Mutating a minibinder against ribosomal protein bS16

The target is bacterial small ribosomal subunit protein bS16: MAVKIRLQRYGSKKRPFYRLVAADSRNKRDGRYLEIIGTYNPLTEPATVKIDEDKAQRWLAEGAQVTDTVKNLFKNAGITKKVN

The starting binder has 76 residues: SPEEELEEELEGLSEEEILDLTDSVIRYYRRAMRIARRLGSEELLYIIADIFVTIQMIRDDVRDRLRRRRRRAAQQ

Folding the sequences together gives this model.
Amino acid sequence: MAVKIRLQRYGSKKRPFYRLVAADSRNKRDGRYLEIIGTYNPLTEPATVKIDEDKAQRWLAEGAQVTDTVKNLFKNAGITKKVN
Amino acid sequence: SPEEELEEELEGLSEEEILDLTDSVIRYYRRAMRIARRLGSEELLYIIADIFVTIQMIRDDVRDRLRRRRRRAAQQ
């Protein structure tokens, strides 16, 4: 099973709000996920990103792929795969 | 929905054309976000933010599909 860390839209029809999720890479963008790792609110300035680093590092250590958008969110939050 | 409208506009384009278009649109919408905040319009900001993030998610999906196709082709 290939795991991907991606955004998933969460919130009301009128108010965009996003989760960062670990999900099977075969699942649809709005489909099932394995674990919630954080949240992203694009409405604030600066945008609000909350990431559970322990969860993120666990999935990264297991070889999870990260979408390009989430890579940027990780970078801006100071999260990188820990050095072996 | 913004996602449905975007998918309709992208119909008929190659994946490479979609990537070029979405990169351009992302740059414009990032600027639009700054303008919406300066104007203080919540309604405009919500609409632009929804499109801005949705376009990024579409671009991610297309990039992943291209990467998978290229890996599969390289293994044959």

The site combines a largely nonpolar patch (target L7, P16, Y18, Y40, P42 and L43) with basic K4, R9, R15 and R29, acidic E45, and the polar stretch T67, D68 and T69. The binder meets it mainly through helix 3, joined by R37 from helix 2.

All structures and binding outcomes here come from computation, not from experiment. Each candidate adds mutations to the working design, the best binder so far, and they carry forward only if the candidate outranks it.

1. What comes of R to Q at position 37 with R to E at position 67? The pair is predicted to be very harmful. The binder's R37 and R67 form salt bridges with target E45 and D68, which neither replacement can do. The candidate has no reliable placement, so lost charge pairing is only a likely cause.

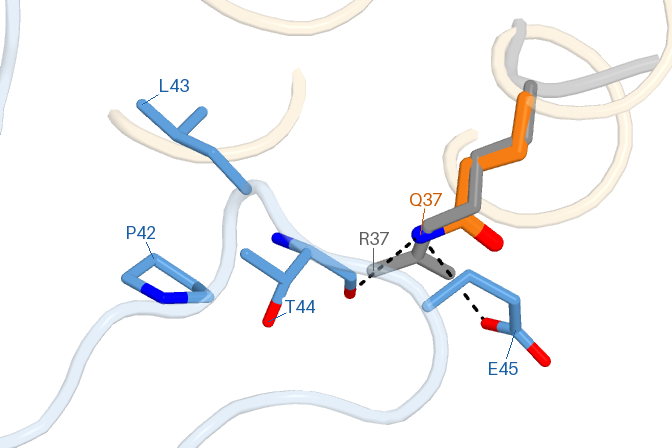
R to Q at position 37, old side chain gray and new orange, with target P42, L43, T44 and E45 in blue. Throughout, dashed lines are the polar contacts of just the one model drawn; the discussion ignores those that don't recur across predictions.

2. How does E to K at position 3 fare with D to S at position 60? It is far inferior by the score. Binder E3 has no lasting contact, whereas D60 hydrogen-bonds to target T67 and T69, including the T69 backbone. Serine may be too short to do this, though the new complex is uncertain.

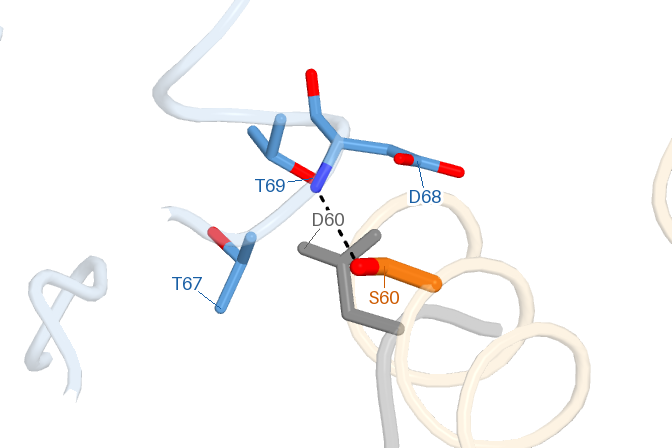
D to S at position 60, beside target T67, D68 and T69.

3. What about R to E at position 37 and I to K at position 58? These mutations are predicted to be very harmful, and no dependable complex emerges. Both could bring like charges together: binder E37 replaces the partner of target E45, and K58 replaces an isoleucine that grazes target R29.

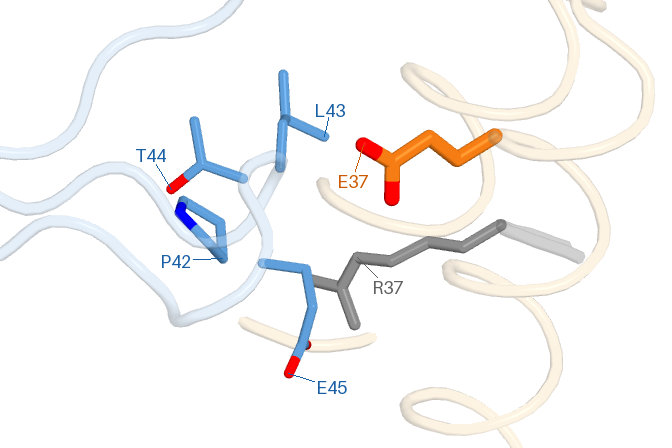
R to E at position 37, with target P42 through E45.

4. What if E to R at position 3 accompanies D to E at position 60? The candidate is inferior by the score, and its placement is unclear. Glutamate keeps the charge but adds a carbon, which may spoil the hydrogen bonds to target T67 and T69.

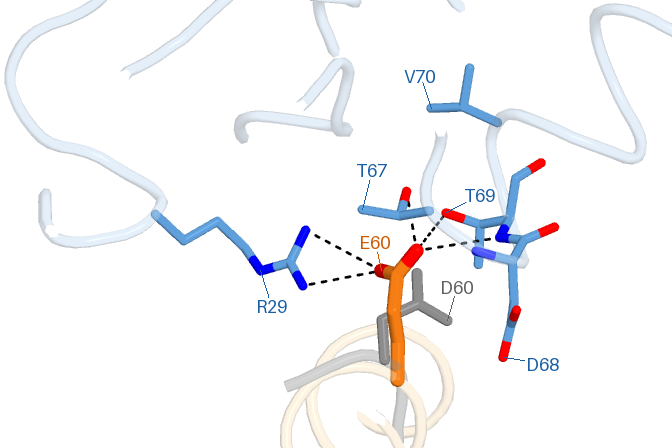
D to E at position 60, near target R29 and T67 through V70.

5. What follows from A to H at position 49, V to Y at 53, R to H at 67 and R to Q at 71? The set is predicted to be very harmful. Binder A49 rests on target P42, and V53 on Y18, Y40 and P42, where rings may not fit. The salt bridge from binder R67 to target D68 is also at risk, but no trustworthy structure separates these explanations.

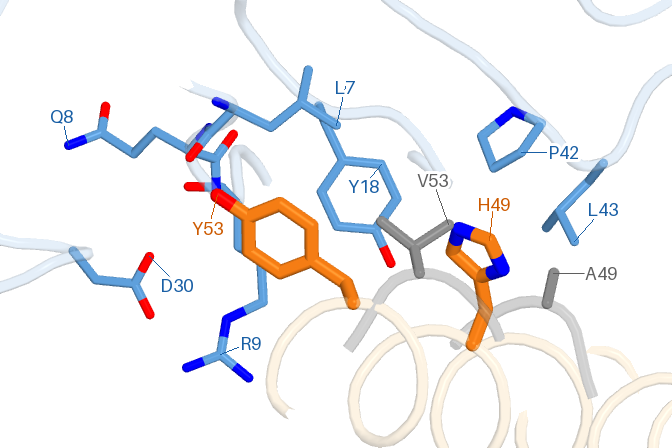
V to Y at position 53 and A to H at 49, with target residues including Y18, P42 and L43.

6. How do M to R at position 33, D to Q at 50, R to Q at 63 and R to M at 68 compare? Together they are inferior by the score. Binder R33 gains a salt bridge to target E45, but positions 50 and 63 lose theirs to target R9 and D68. Binder R37 also loses its backbone hydrogen bonds and V53 leaves target Y40, so the losses plausibly outweigh the gain.

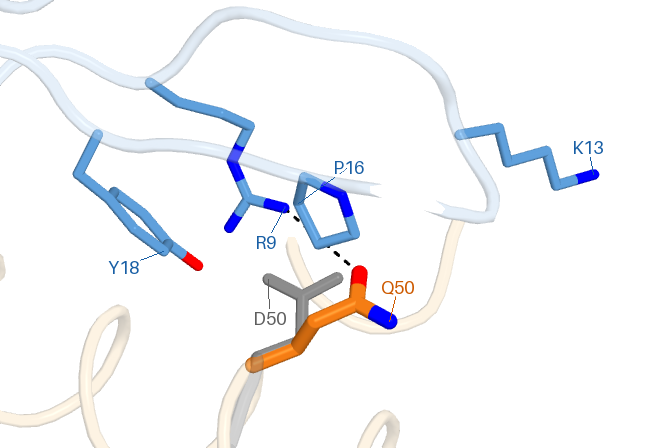
D to Q at position 50, with target R9, K13, P16 and Y18.

7. What happens with R to Y at position 37, D to R at 50, T to I at 54 and R to K at 67? The combination is predicted to be harmful. Binder Y37 only brushes target L43 through E45, without arginine's salt bridge or hydrogen bonds. Binder R50 still lies against target P16 but gives up the bonds to R9 and Y18. Lysine at 67 preserves the pairing with target D68.

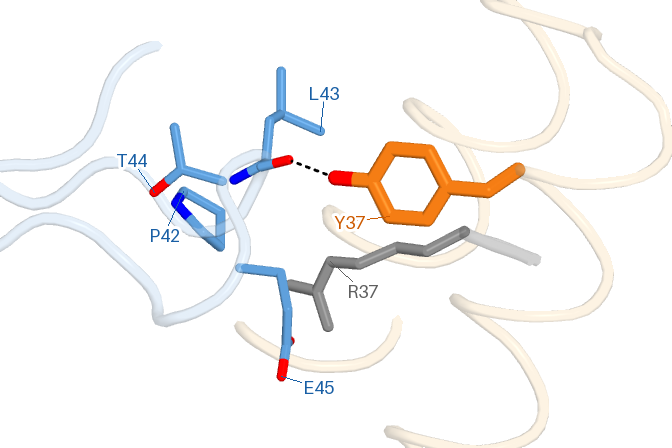
R to Y at position 37, beside target P42 through E45.

8. What about L to F at position 10 with D to S at position 50? This candidate is superior by the score and becomes the working design. Binder S50 hydrogen-bonds to target R9 in place of the salt bridge, so a small neutral partner appears sufficient. Binder D60 settles against target D68, while M57 eases off target Y18. Position 10 makes no steady contact, but neither mutation can be credited alone.

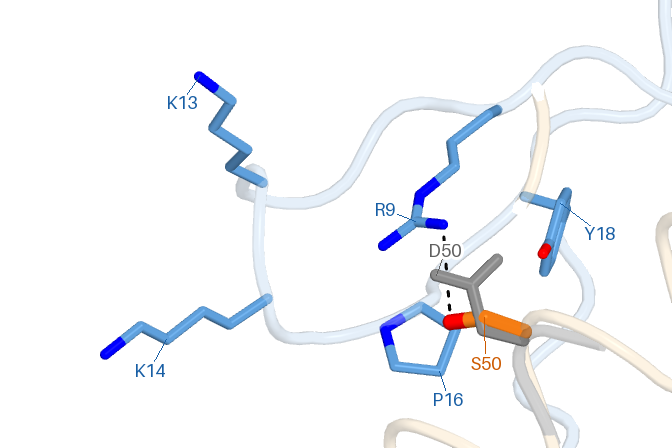
D to S at position 50, with target R9, K13, K14, P16 and Y18.

9. How does E to F at position 3 fare with D to E at position 60? It is predicted to be very harmful, with no clear binding arrangement. In the working design, E3 now forms a salt bridge with target R9, which phenylalanine cannot keep. The longer acid at 60 may again fit poorly against target T67 and T69.

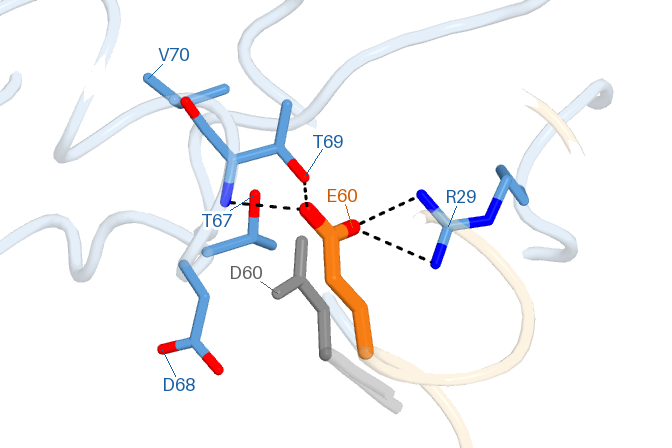
D to E at position 60, with target R29 and T67 through V70.

10. What comes of R to Q at position 37 with I to L at position 58? The result is inferior by the score. Leucine skims target R29 much as isoleucine does. The likelier cause is binder Q37, which loses the salt bridge to target E45 and the hydrogen bonds to the P42 and T44 backbone.

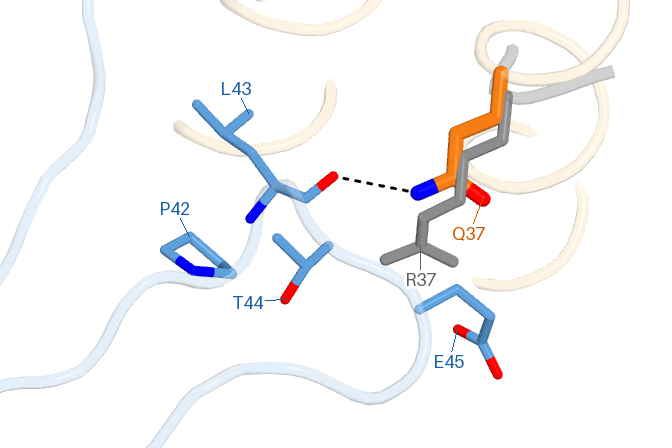
R to Q at position 37, near target P42 through E45.

11. What if A to E at position 49 joins D to S at position 60? The pair is predicted to be very harmful, and the binder's position is left in doubt. Glutamate would bring a charge beside target P16, Y18, P42 and L43, a mostly nonpolar surface, while serine may fall short of target T67 and T69.

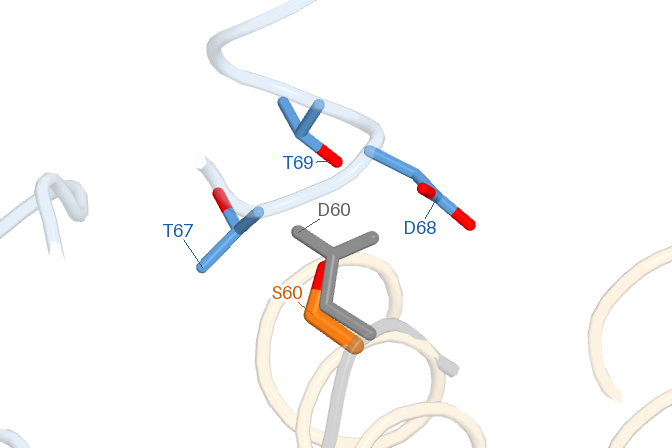
D to S at position 60, overlaid on the earlier design's pose, with target T67, D68 and T69.

12. What do Y to G at position 29 and I to A at position 48 do? They are predicted to be helpful, and both enter the working design. Neither position touches the target steadily, before or after. Binder Q56 regains contact with target T69, but the contacts do not otherwise explain the improvement.

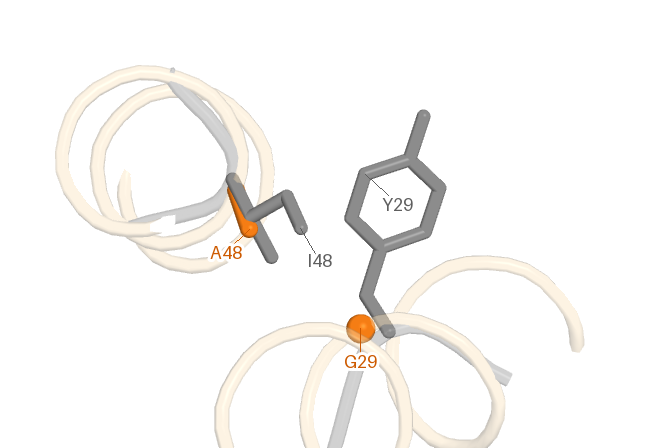
Y to G at position 29 and I to A at 48, with no target residue near enough to draw.

13. How about R to Y at position 37 with D to S at position 64? By the score, this candidate is inferior. Binder Y37 leans on target E45 and S64 hydrogen-bonds to target K4, but both give up salt bridges. New packing of binder M33 against target P42 apparently fails to compensate.

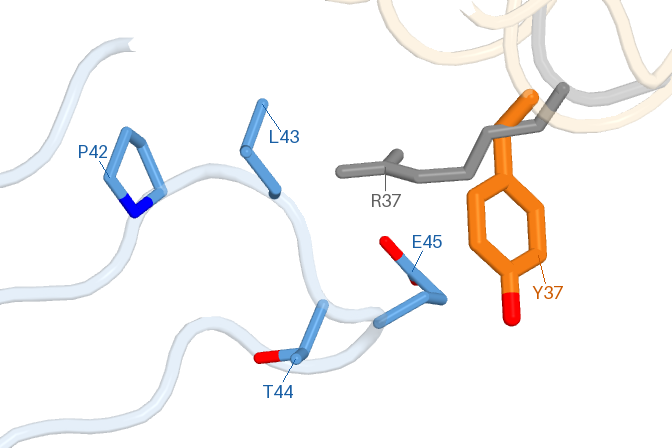
R to Y at position 37, with target P42 through E45.

14. What follows from M to Y at position 33 and R to K at position 37? The candidate is far inferior by the score. Binder K37 keeps the salt bridge to target E45 but loses the backbone hydrogen bonds, while Y33 gains one to target P42. Arginine's branched tip may matter beyond its charge, although the contacts hardly explain so large a drop.

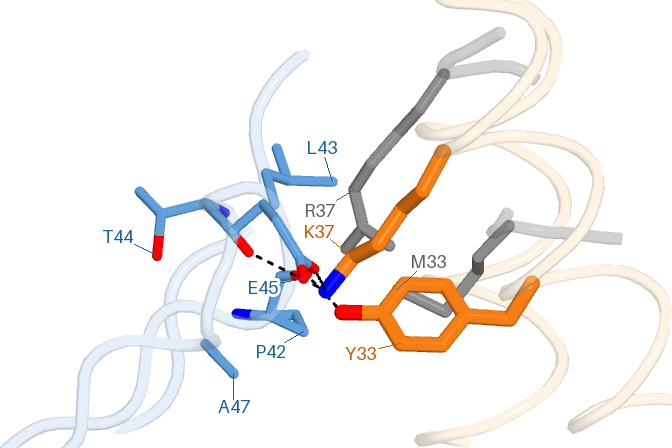
R to K at position 37 and M to Y at 33, with target P42 through E45 and A47.

15. What happens with P to A at position 2, E to L at 9, T to G at 54 and L to I at 66? The set is predicted to be helpful and carries forward. Binder A2 now grazes target R9, and E3 lies against target R29, suggesting that helix 1 sits closer. Position 54 still only brushes target Y18, and positions 9 and 66 make no lasting contact. No single mutation is isolated.

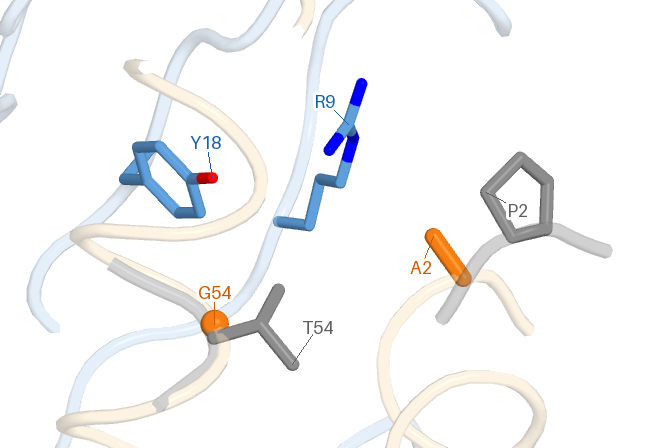
T to G at position 54 and P to A at 2, with target R9 and Y18.

16. How do D to F at position 61 and D to S at position 64 fare? They are predicted to be very harmful. The original aspartates pair with target R29 and K4. Removing both charges plausibly loosens this end of helix 3, though the candidate cannot be placed reliably.

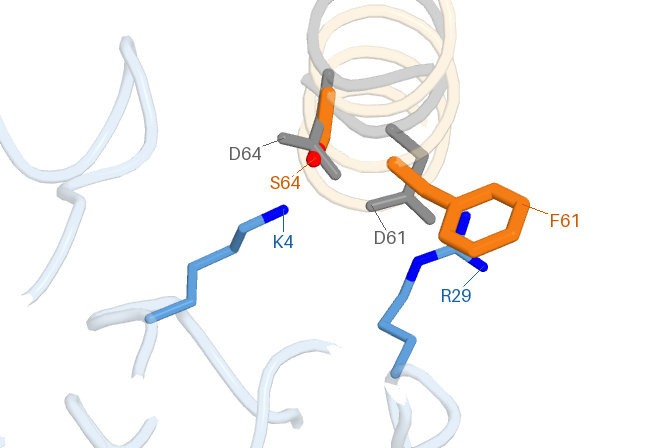
D to S at position 64 and D to F at 61, overlaid on the earlier design's pose, with target K4 and R29.

17. What about D to A at position 20 with R to E at position 68? The candidate is superior by the score and becomes the working design. Binder R68 sits near the positive target K4, so replacing it may relieve repulsion. Neither new residue makes a steady contact, and the gain comes even as binder R37 loses its hydrogen bond to target P42 and its packing against E45.

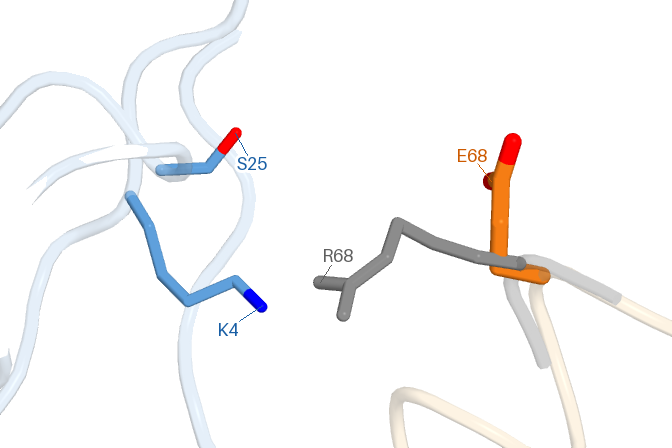
R to E at position 68, with target K4 and S25.

18. What comes of A to E at position 2, M to F at 33, D to E at 60 and R to Y at 67? These mutations are predicted to be very harmful, and they yield no convincing complex. They alter the residue resting on target R9, lengthen the partner of T67 and T69, and remove a charge paired with D68. Any of the changes could contribute.

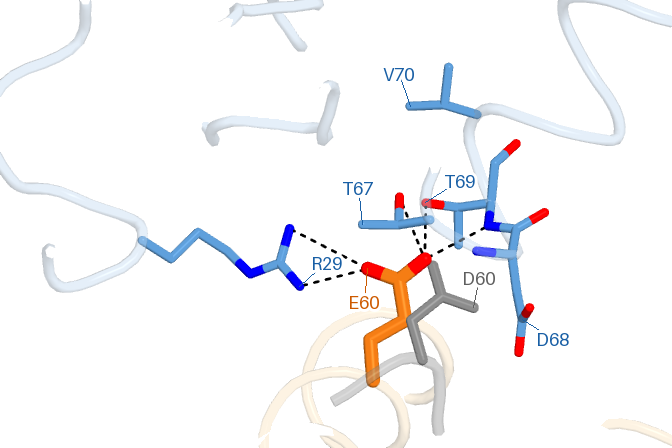
D to E at position 60, beside target R29 and T67 through V70.

19. What if V to Y at position 53 accompanies D to R at position 60? The outcome is far inferior by the score. Tyrosine may crowd target Y18, Y40 and P42, and arginine cannot accept hydrogen bonds from target T67 and T69 as aspartate does. With the new geometry uncertain, both reasons remain inferences.

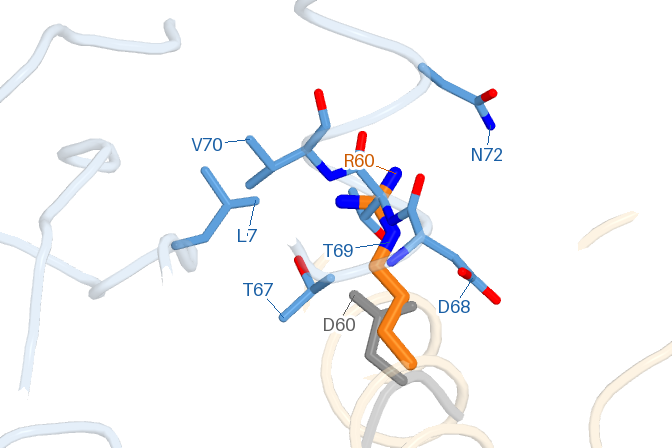
D to R at position 60, overlaid on the earlier design's pose, with target residues including T67, D68 and T69.

The best design is candidate 17, far superior to the start by the score and with a confidently predicted interface: SAEEELEELFEGLSEEEILALTDSVIRYGRRAMRIARRLGSEELLYIAASIFVGIQMIRDDVRDRIRERRRRAAQQ

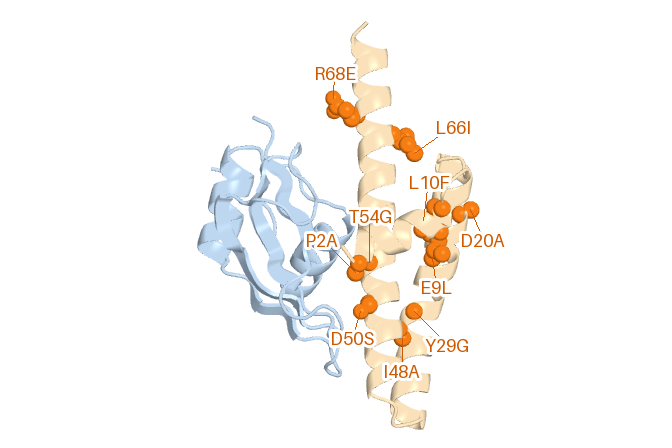
The final complex, target pale blue and binder pale orange, with side chains that differ from the start as orange spheres.

The predictions favor a helix with a nonpolar middle and well-placed charges around it. Binder L45, Y46, A49, V53 and M57 cover target L7, P16, Y18, Y40, P42 and L43, with compact side chains preferred at 49 and 53. Aspartate at 60 suits target T67 and T69, and arginine at 37 reaches both target E45 and the nearby backbone. Every candidate replacing either does worse, although always alongside other mutations.

Around these, the favored binder offers acids at 61 and 64 to target R29 and K4, bases at 63 and 67 to target D68, and a small polar serine at 50 to target R9. Helix 1 adds A2, E3 and E7 near target R9 and R29. The predictions argue against bulk or charge at 49 and 53, a different length or charge at 60, removal of the salt bridges at 37, 61 and 64, and probably a positive charge beside target K4.